# A nanobody against steroid Delta-isomerase: reading the interface residue by residue

This site on steroid Delta-isomerase from Pseudomonadota mixes oily methionine, phenylalanine and leucine side chains with acids, lysines and exposed loop backbone. A binder faces the problem of covering the nonpolar surface while leaving the polar groups either a partner or access to water. All structures and binding outcomes described here are computer predictions, not measurements.

Target sequence: MTDHLDHLAIKANIQSVTLASEGNKDAWLALYADDAILQDPVGKSPLEESGNGHAGKPAIEAFWDTVIGPSNIQIHVKKRIPSGDRHCAVLQTAINDMGNGKTTEVDMIATYEVDDNGLIKRMSAYWCFDDLMKQMF

Starting nanobody sequence: EVQLVESGGGLVQPGRSLTLSCAASGFTIDLHVMGWYRQAPGKQRELVAAIYNKVAVEADSVKGRFTISRDNAKNSIYLQMNSLRPEDTALYYCARQPGMYNYGPHAVWGQGTQVTVSS

Backbone model:
Amino acid sequence: MTDHLDHLAIKANIQSVTLASEGNKDAWLALYADDAILQDPVGKSPLEESGNGHAGKPAIEAFWDTVIGPSNIQIHVKKRIPSGDRHCAVLQTAINDMGNGKTTEVDMIATYEVDDNGLIKRMSAYWCFDDLMKQMF
Amino acid sequence: EVQLVESGGGLVQPGRSLTLSCAASGFTIDLHVMGWYRQAPGKQRELVAAIYNKVAVEADSVKGRFTISRDNAKNSIYLQMNSLRPEDTALYYCARQPGMYNYGPHAVWGQGTQVTVSS
């Protein structure tokens, strides 16, 4: 299957999941435009109460510090579908080793929109916090 | 100001029941993971039970004996403790989880309420 490796949104997904798994905060944050929005998950949740997402780099950095950084995350991408020049949707599974003897596994659909320079303008991940809650404890 | 206030602790005989309450102020509990933790003398603080939305979980050591619940209208959570044992003796804390996996330094904690189970 063609990976569409030259597609800017596909490249953004590949870099995002790789850098998160490596724990490389600075490079991961550099993938985002200054005014980007990160929705993870989309909608109201314990991770973002308003449901409007983490807007701007300070909020996205806080998301890293509270969610990605404290755990060892591995993300397995099952399918990447490019749309237009600047969008993609991906089917992926996040596997987190929480460092307390628990491992969680969350299936999701994530969408990426990038600007003309390939920086992420919006990332939206669709997953169910209730399903995660059952595994955390 | 965000606050959690526990109540309902006390001295009880083994086999008896207690209900702990935790009233939250400064935020609404309905979109947060809320939990009960306990710390016995010389031990680390450990999870007792947690609740979010329709999902409640209890630690294996208290499963079948303790039940967490919440009342969004009163902005409170509760811990019903049945069949109490001496090993349940601890300081019990209410908590709001700050992130996804860890109740580390960013959690909101109450002051605790003492539960003592002895003859």

Numbering is sequential along each chain and follows no antibody scheme. Residues belong to the nanobody unless marked as the target's. Each variant is built on and compared with the reference, the best design up to that point, and only an improvement is carried forward.

## CDR1 and CDR2

Q: How does H32K, in CDR1, compare with the starting design?

A: It is predicted to improve binding and becomes the reference. His32 rests against target Glu49 and hydrogen-bonds to it, whereas Lys32 forms a salt bridge. A full positive charge probably suits this carboxylate better than a mostly neutral histidine does.

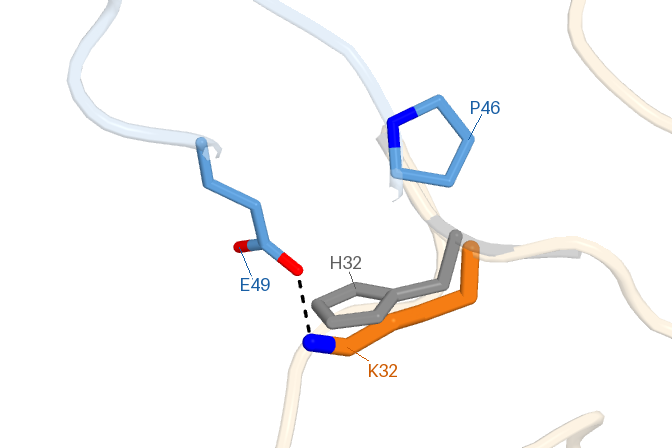
H32K is shown near target Pro46 and Glu49, with the old side chain gray, the new one orange and target residues blue. Here and below, any dashes link polar atoms that lie close in one sampled model; the text counts only contacts that most of the models share.

Q: What does N53S do in CDR2?

A: It is predicted to be tolerated, leaving the reference unchanged. Asn53 hydrogen-bonds to target Asp130, which the shorter serine hardly reaches. That bond appears dispensable here.

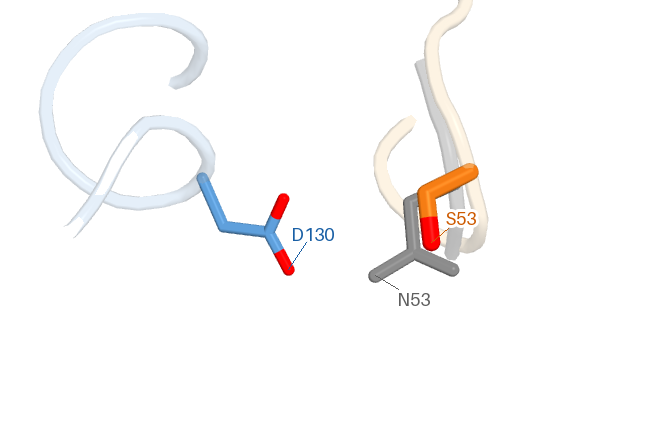
N53S is shown beside target Asp130.

Q: How does V57A, further along CDR2, fare?

A: It ranks lower. Both valine and alanine lie against target Phe137, so no lost partner explains the result. The smaller side chain may simply bury less of the ring.

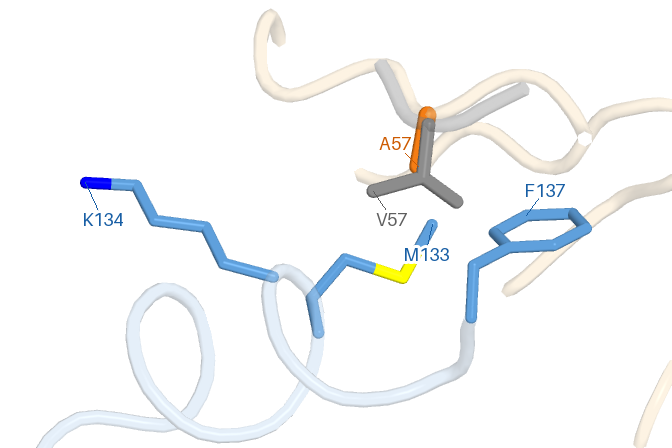
V57A is shown with target Met133, Lys134 and Phe137.

Q: What is the effect of K32H+N53Y?

A: The pair is predicted to impair binding severely. It removes the side chains that bond to target Glu49 and Asp130, and the complex cannot be modelled reliably enough to describe new contacts. Histidine already ranks below lysine at position 32, but the tyrosine's share is unresolved.

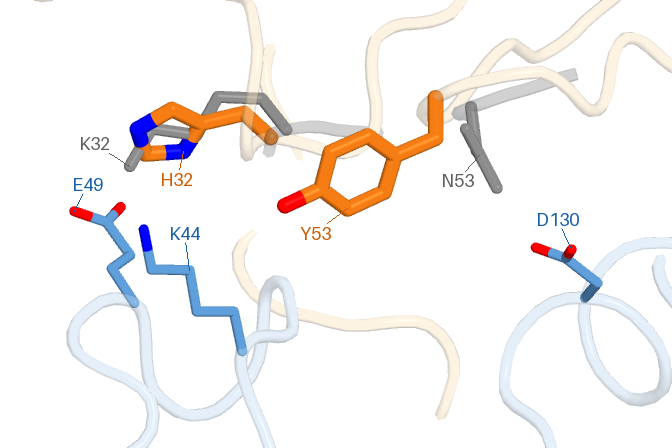
K32H+N53Y is shown with target Lys44, Glu49 and Asp130.

## The nonpolar patch and its acidic edges

Q: Where does Q97I+M100T, in CDR3, rank?

A: It ranks higher, and both substitutions are carried forward. Gln97 only grazes target Met136 and Phe137, while Ile97 settles against that phenylalanine. Met100 contacts target Leu47, Trp127, Phe129 and Leu132, of which Thr100 keeps only the first. The new nonpolar contact may outweigh these losses, though neither substitution is tested alone.

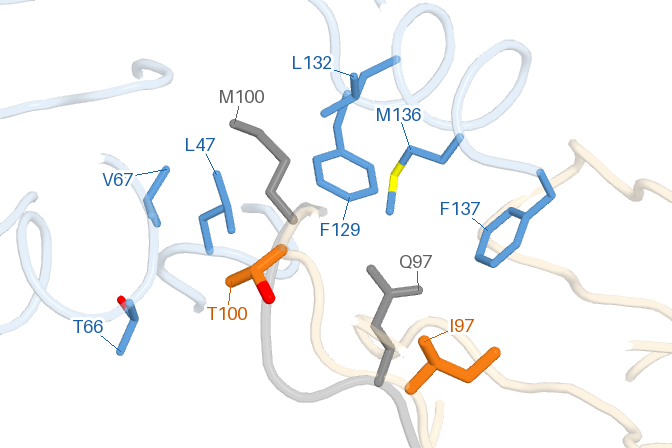
Q97I+M100T is shown with target residues including Leu47, Phe129, Leu132 and Phe137.

Q: What follows from L31G+Y52T, spanning CDR1 and CDR2?

A: This variant is predicted to bind more weakly. Glycine gives up the packing of Leu31 against target Lys44 and Glu49. Thr52 retains the tyrosine's contacts with target Phe129 and Met133 but loses target Pro46, and it hydrogen-bonds to target Asp130 while Asn53 stops doing so. Reduced surface coverage is a plausible cause.

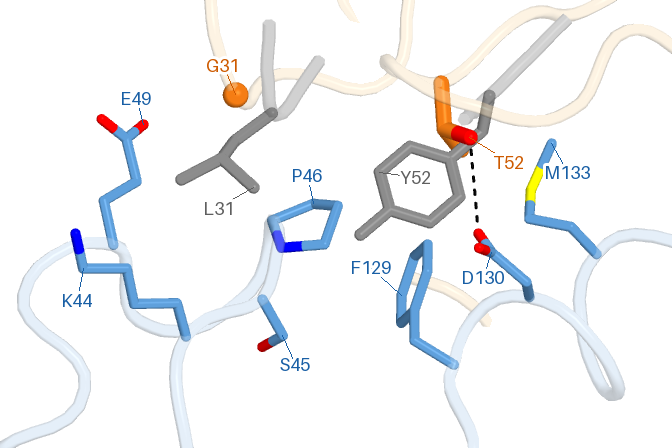
L31G+Y52T is shown with target residues including Lys44, Pro46, Glu49 and Asp130.

Q: How does CDR1 respond to K32N+V33I?

A: The ranking is about the same, so the reference stays. Asn32 loses the salt bridge to target Glu49. Ile33 keeps the valine's contacts with target Phe129, Met133 and Phe137, and trades target Pro46 for Met136. The two effects may cancel, or both may be small.

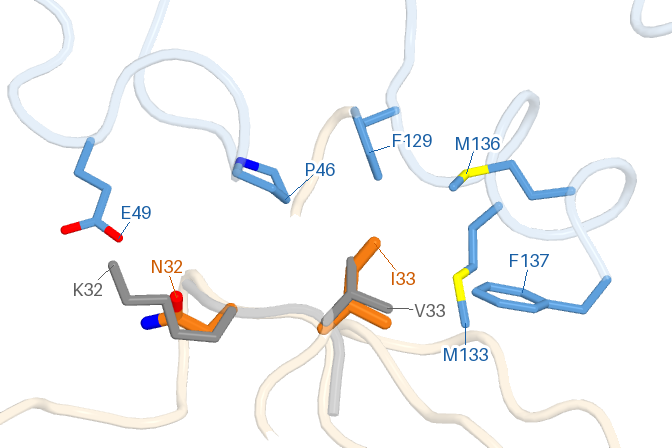
K32N+V33I is shown with target Pro46, Glu49, Phe129, Met133, Met136 and Phe137.

Q: What happens with I51A+N53Y in CDR2?

A: It underperforms badly in silico. Position 51 only brushes target Met133 with either side chain, while Tyr53 loses the hydrogen bond to target Asp130 and finds no lasting partner. Since serine is tolerated without that bond, the ring's bulk or weakened internal support from Ala51 seems a likelier cause.

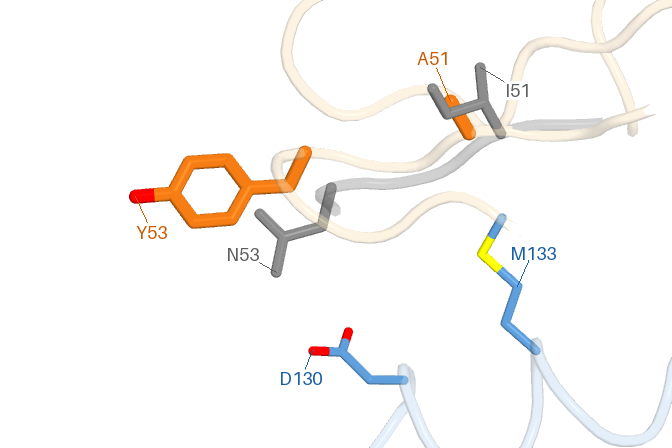
I51A+N53Y is shown with target Asp130 and Met133.

## CDR3 and CDR1 along the target loops

Q: How does G99S+Y103V, in CDR3, compare?

A: It is predicted to be roughly neutral and is not kept. Gly99 has only glancing contacts and Tyr103 leans on target Met98; neither replacement engages the target consistently. Tyr101 also loses its contact with target Ser71 and its hydrogen bond to target Asn96. The contacts do not explain why this costs so little.

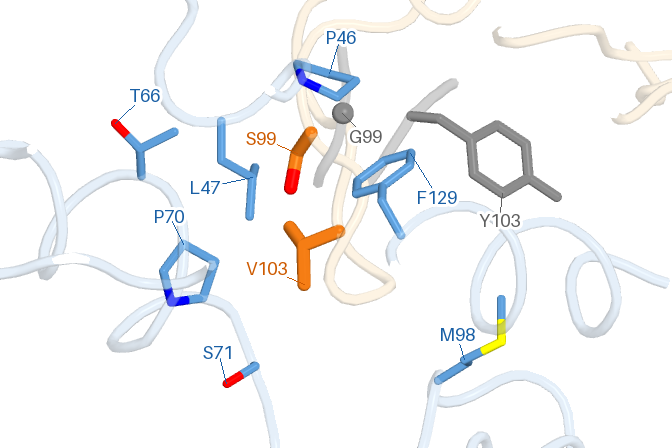
G99S+Y103V is shown with target residues including Pro46, Leu47, Ser71 and Met98.

Q: What does L31D+K32N do in CDR1?

A: It is predicted to be highly damaging. Asp31 puts a negative charge beside target Glu49 just as Asn32 removes the salt bridge, and Tyr101 loses its hold on target Ser71, Asn96 and Met98. Because K32N is tolerated alongside V33I, suspicion falls on replacing leucine with a repelling acid.

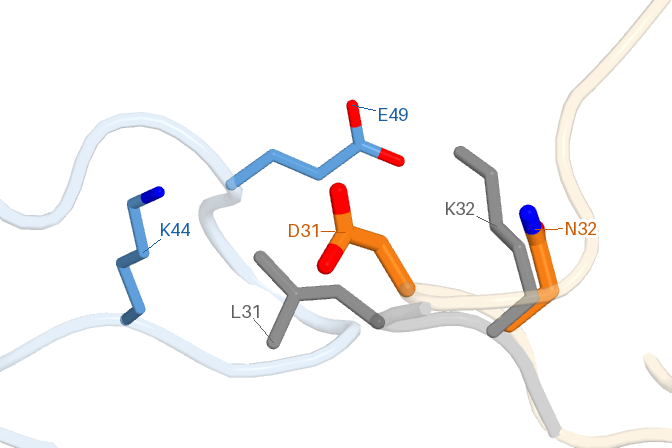
L31D+K32N is shown with target Lys44 and Glu49.

Q: How does T100M+N102V fare in CDR3?

A: It outperforms the reference in silico and replaces it. The restored Met100 contacts target Phe129 and Leu132, where threonine meets target Leu47. Asn102 lies against target Pro70, whereas Val102 nestles among target Met98, Asn100 and Met136 and forms a backbone-to-backbone hydrogen bond with the first. Valine favors an extended backbone, which may help this pairing, but the two substitutions cannot be separated.

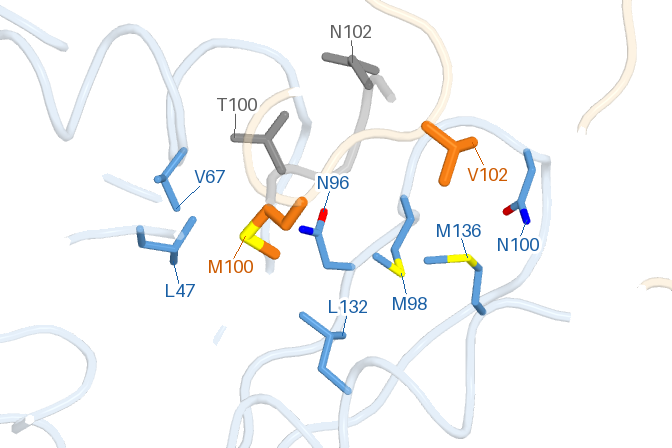
T100M+N102V is shown with target residues including Leu47, Met98, Asn100, Leu132 and Met136.

Q: Where does L31R+Y101S rank?

A: It ranks far lower. Arg31 still touches target Glu49 but brings a positive charge near target Lys44. Tyr101 spans target Val67, Pro70, Ser71 and Met98, with hydrogen bonds to the target's Val67 backbone and Asn96; serine keeps only a faint touch on the methionine. Both repulsion and the missing ring could contribute.

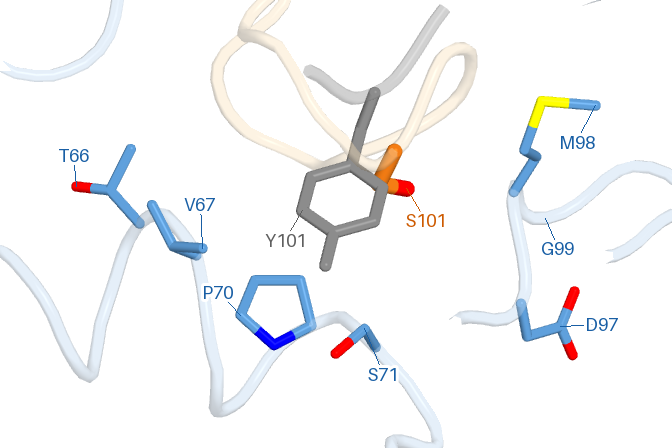
Y101S is shown with target residues including Val67, Pro70, Ser71 and Met98.

Q: What is the effect of L31E+M100Y?

A: It is predicted to impair binding. Glu31 loses the leucine's packing on target Lys44 and Glu49. Tyr100 reaches more partners than methionine, namely target Leu47, Val67, Asn96, Met98 and Leu132, but leaves target Phe129. The wider reach may fit poorly or merely fail to offset the loss at position 31.

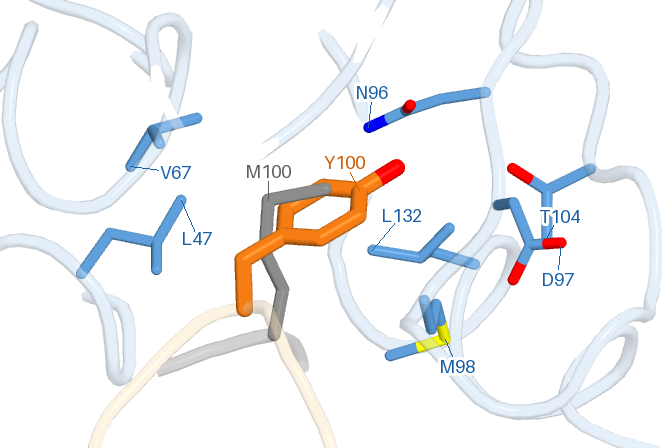
M100Y is shown with target residues including Leu47, Val67, Asn96, Met98 and Leu132.

Q: How does CDR3 respond to M100V+A107V?

A: The variant ranks about level with the reference, which stays. Val100 keeps target Leu132, loses target Phe129 and gains a backbone hydrogen bond with target Asn96. Position 107 has no stable target contact either way. Position 100 thus seems to accept a smaller nonpolar side chain.

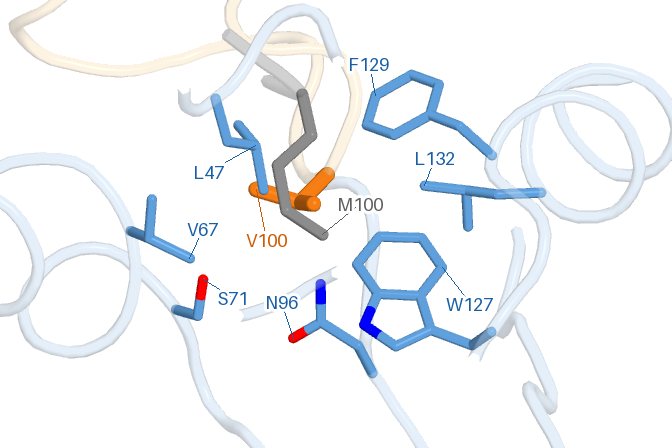
M100V is shown with target residues including Asn96, Phe129 and Leu132.

## Across the three CDRs

Q: What follows from V55N+Y101N, in CDR2 and CDR3?

A: The variant is predicted to bind much more weakly. Val55 lies along target Asp130, Met133 and Lys134, while Asn55 offers only a hydrogen bond to the aspartate, and Asn53 loses its own. Asn101 touches target Met98 and bonds to the backbone of target Pro70, covering much less than tyrosine. New polar bonds apparently cannot replace the buried surface.

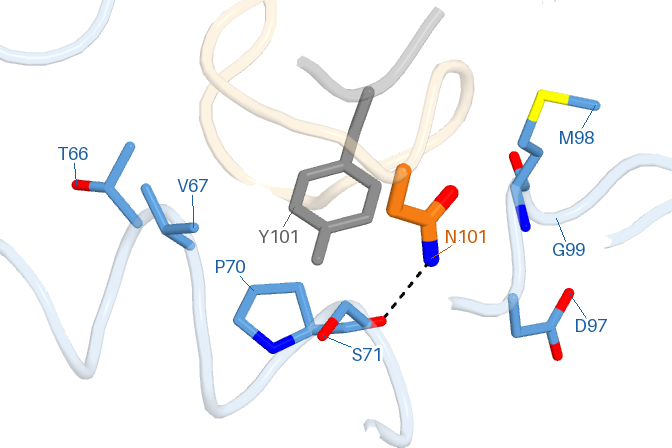
Y101N is shown with target residues including Val67, Pro70, Ser71 and Met98.

Q: How does L31Q+V102T, in CDR1 and CDR3, compare?

A: It falls far below the reference in silico. Gln31 keeps target Glu49 but loses target Lys44. Thr102, though shaped like valine, only skims target Met98, Asn100 and Met136 and lacks the backbone hydrogen bond. Tyr101 also loses its bond to target Asn96. Added polarity at either position may loosen the fit.

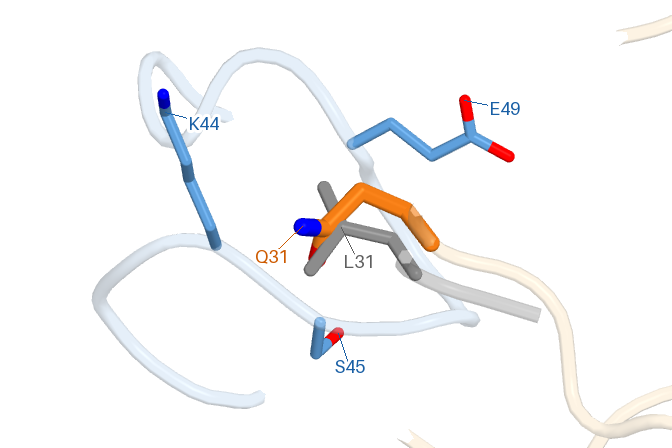
L31Q is shown with target Lys44, Ser45 and Glu49.

Q: What happens with V33A+N53Y, in CDR1 and CDR2?

A: A large loss of binding is predicted. Ala33 holds on to target Pro46 and Phe129 but no longer reaches target Met133, and Tyr53 again fails to engage target Asp130. All three variants containing N53Y rank far lower, which implicates the tyrosine without isolating it.

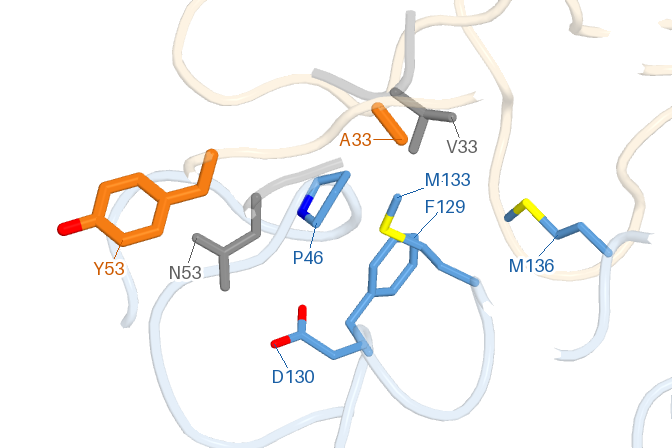
V33A+N53Y is shown with target Pro46, Phe129, Asp130, Met133 and Met136.

Q: Where does Y52F+Y103W, in CDR2 and CDR3, rank?

A: It ranks lower. Phe52 keeps target Pro46, Phe129 and Met133 and adds target Asp130, while Trp103 meets target Asn100 as tyrosine does. The losses lie elsewhere: framework Leu47 leaves target Met136, Met100 leaves target Phe129, and Tyr101 stops bonding to target Asn96. This suggests a shift in how the nanobody sits.

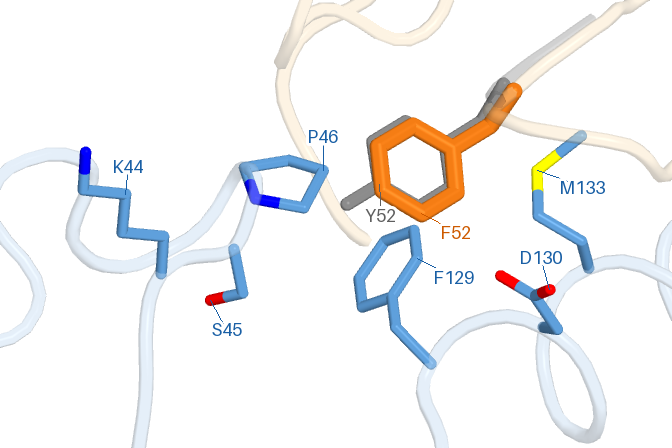
Y52F is shown with target residues including Pro46, Phe129, Asp130 and Met133.

## The whole interface

The best design overall carries H32K+Q97I+N102V, with position 100 back at methionine. It ranks far above the start, and its interface is predicted with confidence.

Final nanobody sequence: EVQLVESGGGLVQPGRSLTLSCAASGFTIDLKVMGWYRQAPGKQRELVAAIYNKVAVEADSVKGRFTISRDNAKNSIYLQMNSLRPEDTALYYCARIPGMYVYGPHAVWGQGTQVTVSS

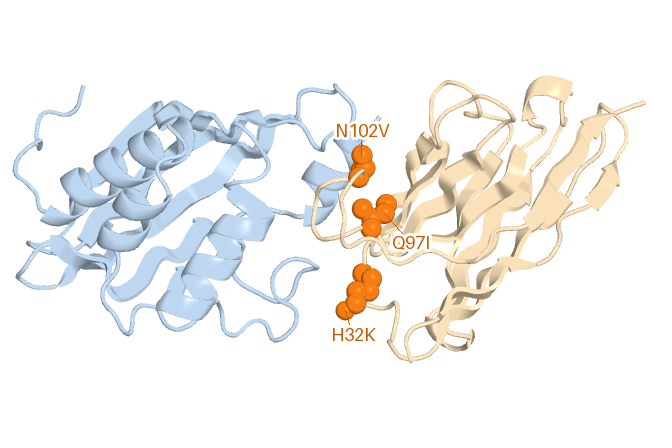
The final complex is shown with the target pale blue, the nanobody pale orange and the side chains that differ from the start as orange spheres.

The predictions favor a broad nonpolar face over target Pro46, Phe129, Met133, Met136 and Phe137. Val33, Tyr52, Val55 and Val57 supply much of it, joined by the nanobody's Leu47, Ala50 and Ala59. In CDR3, they favor tyrosine at 101 for its wide coverage, valine at 102 against the target's Met98 loop, and a nonpolar methionine or valine at 100 against target Leu132. Ile97 has no steady target contact in the final complex, so its role is uncertain.

At the charged edges, the predictions favor leucine at 31 against target Lys44 and Glu49, lysine at 32 opposite that glutamate, and a small polar asparagine or serine at 53 near target Asp130.

They argue against glycine or a polar or charged side chain at 31, tyrosine at 53, alanine at 57, small polar replacements at 101, and added polarity at 55 or 102. Of these, only V57A is tested alone, so the other cautions are inferences from paired substitutions.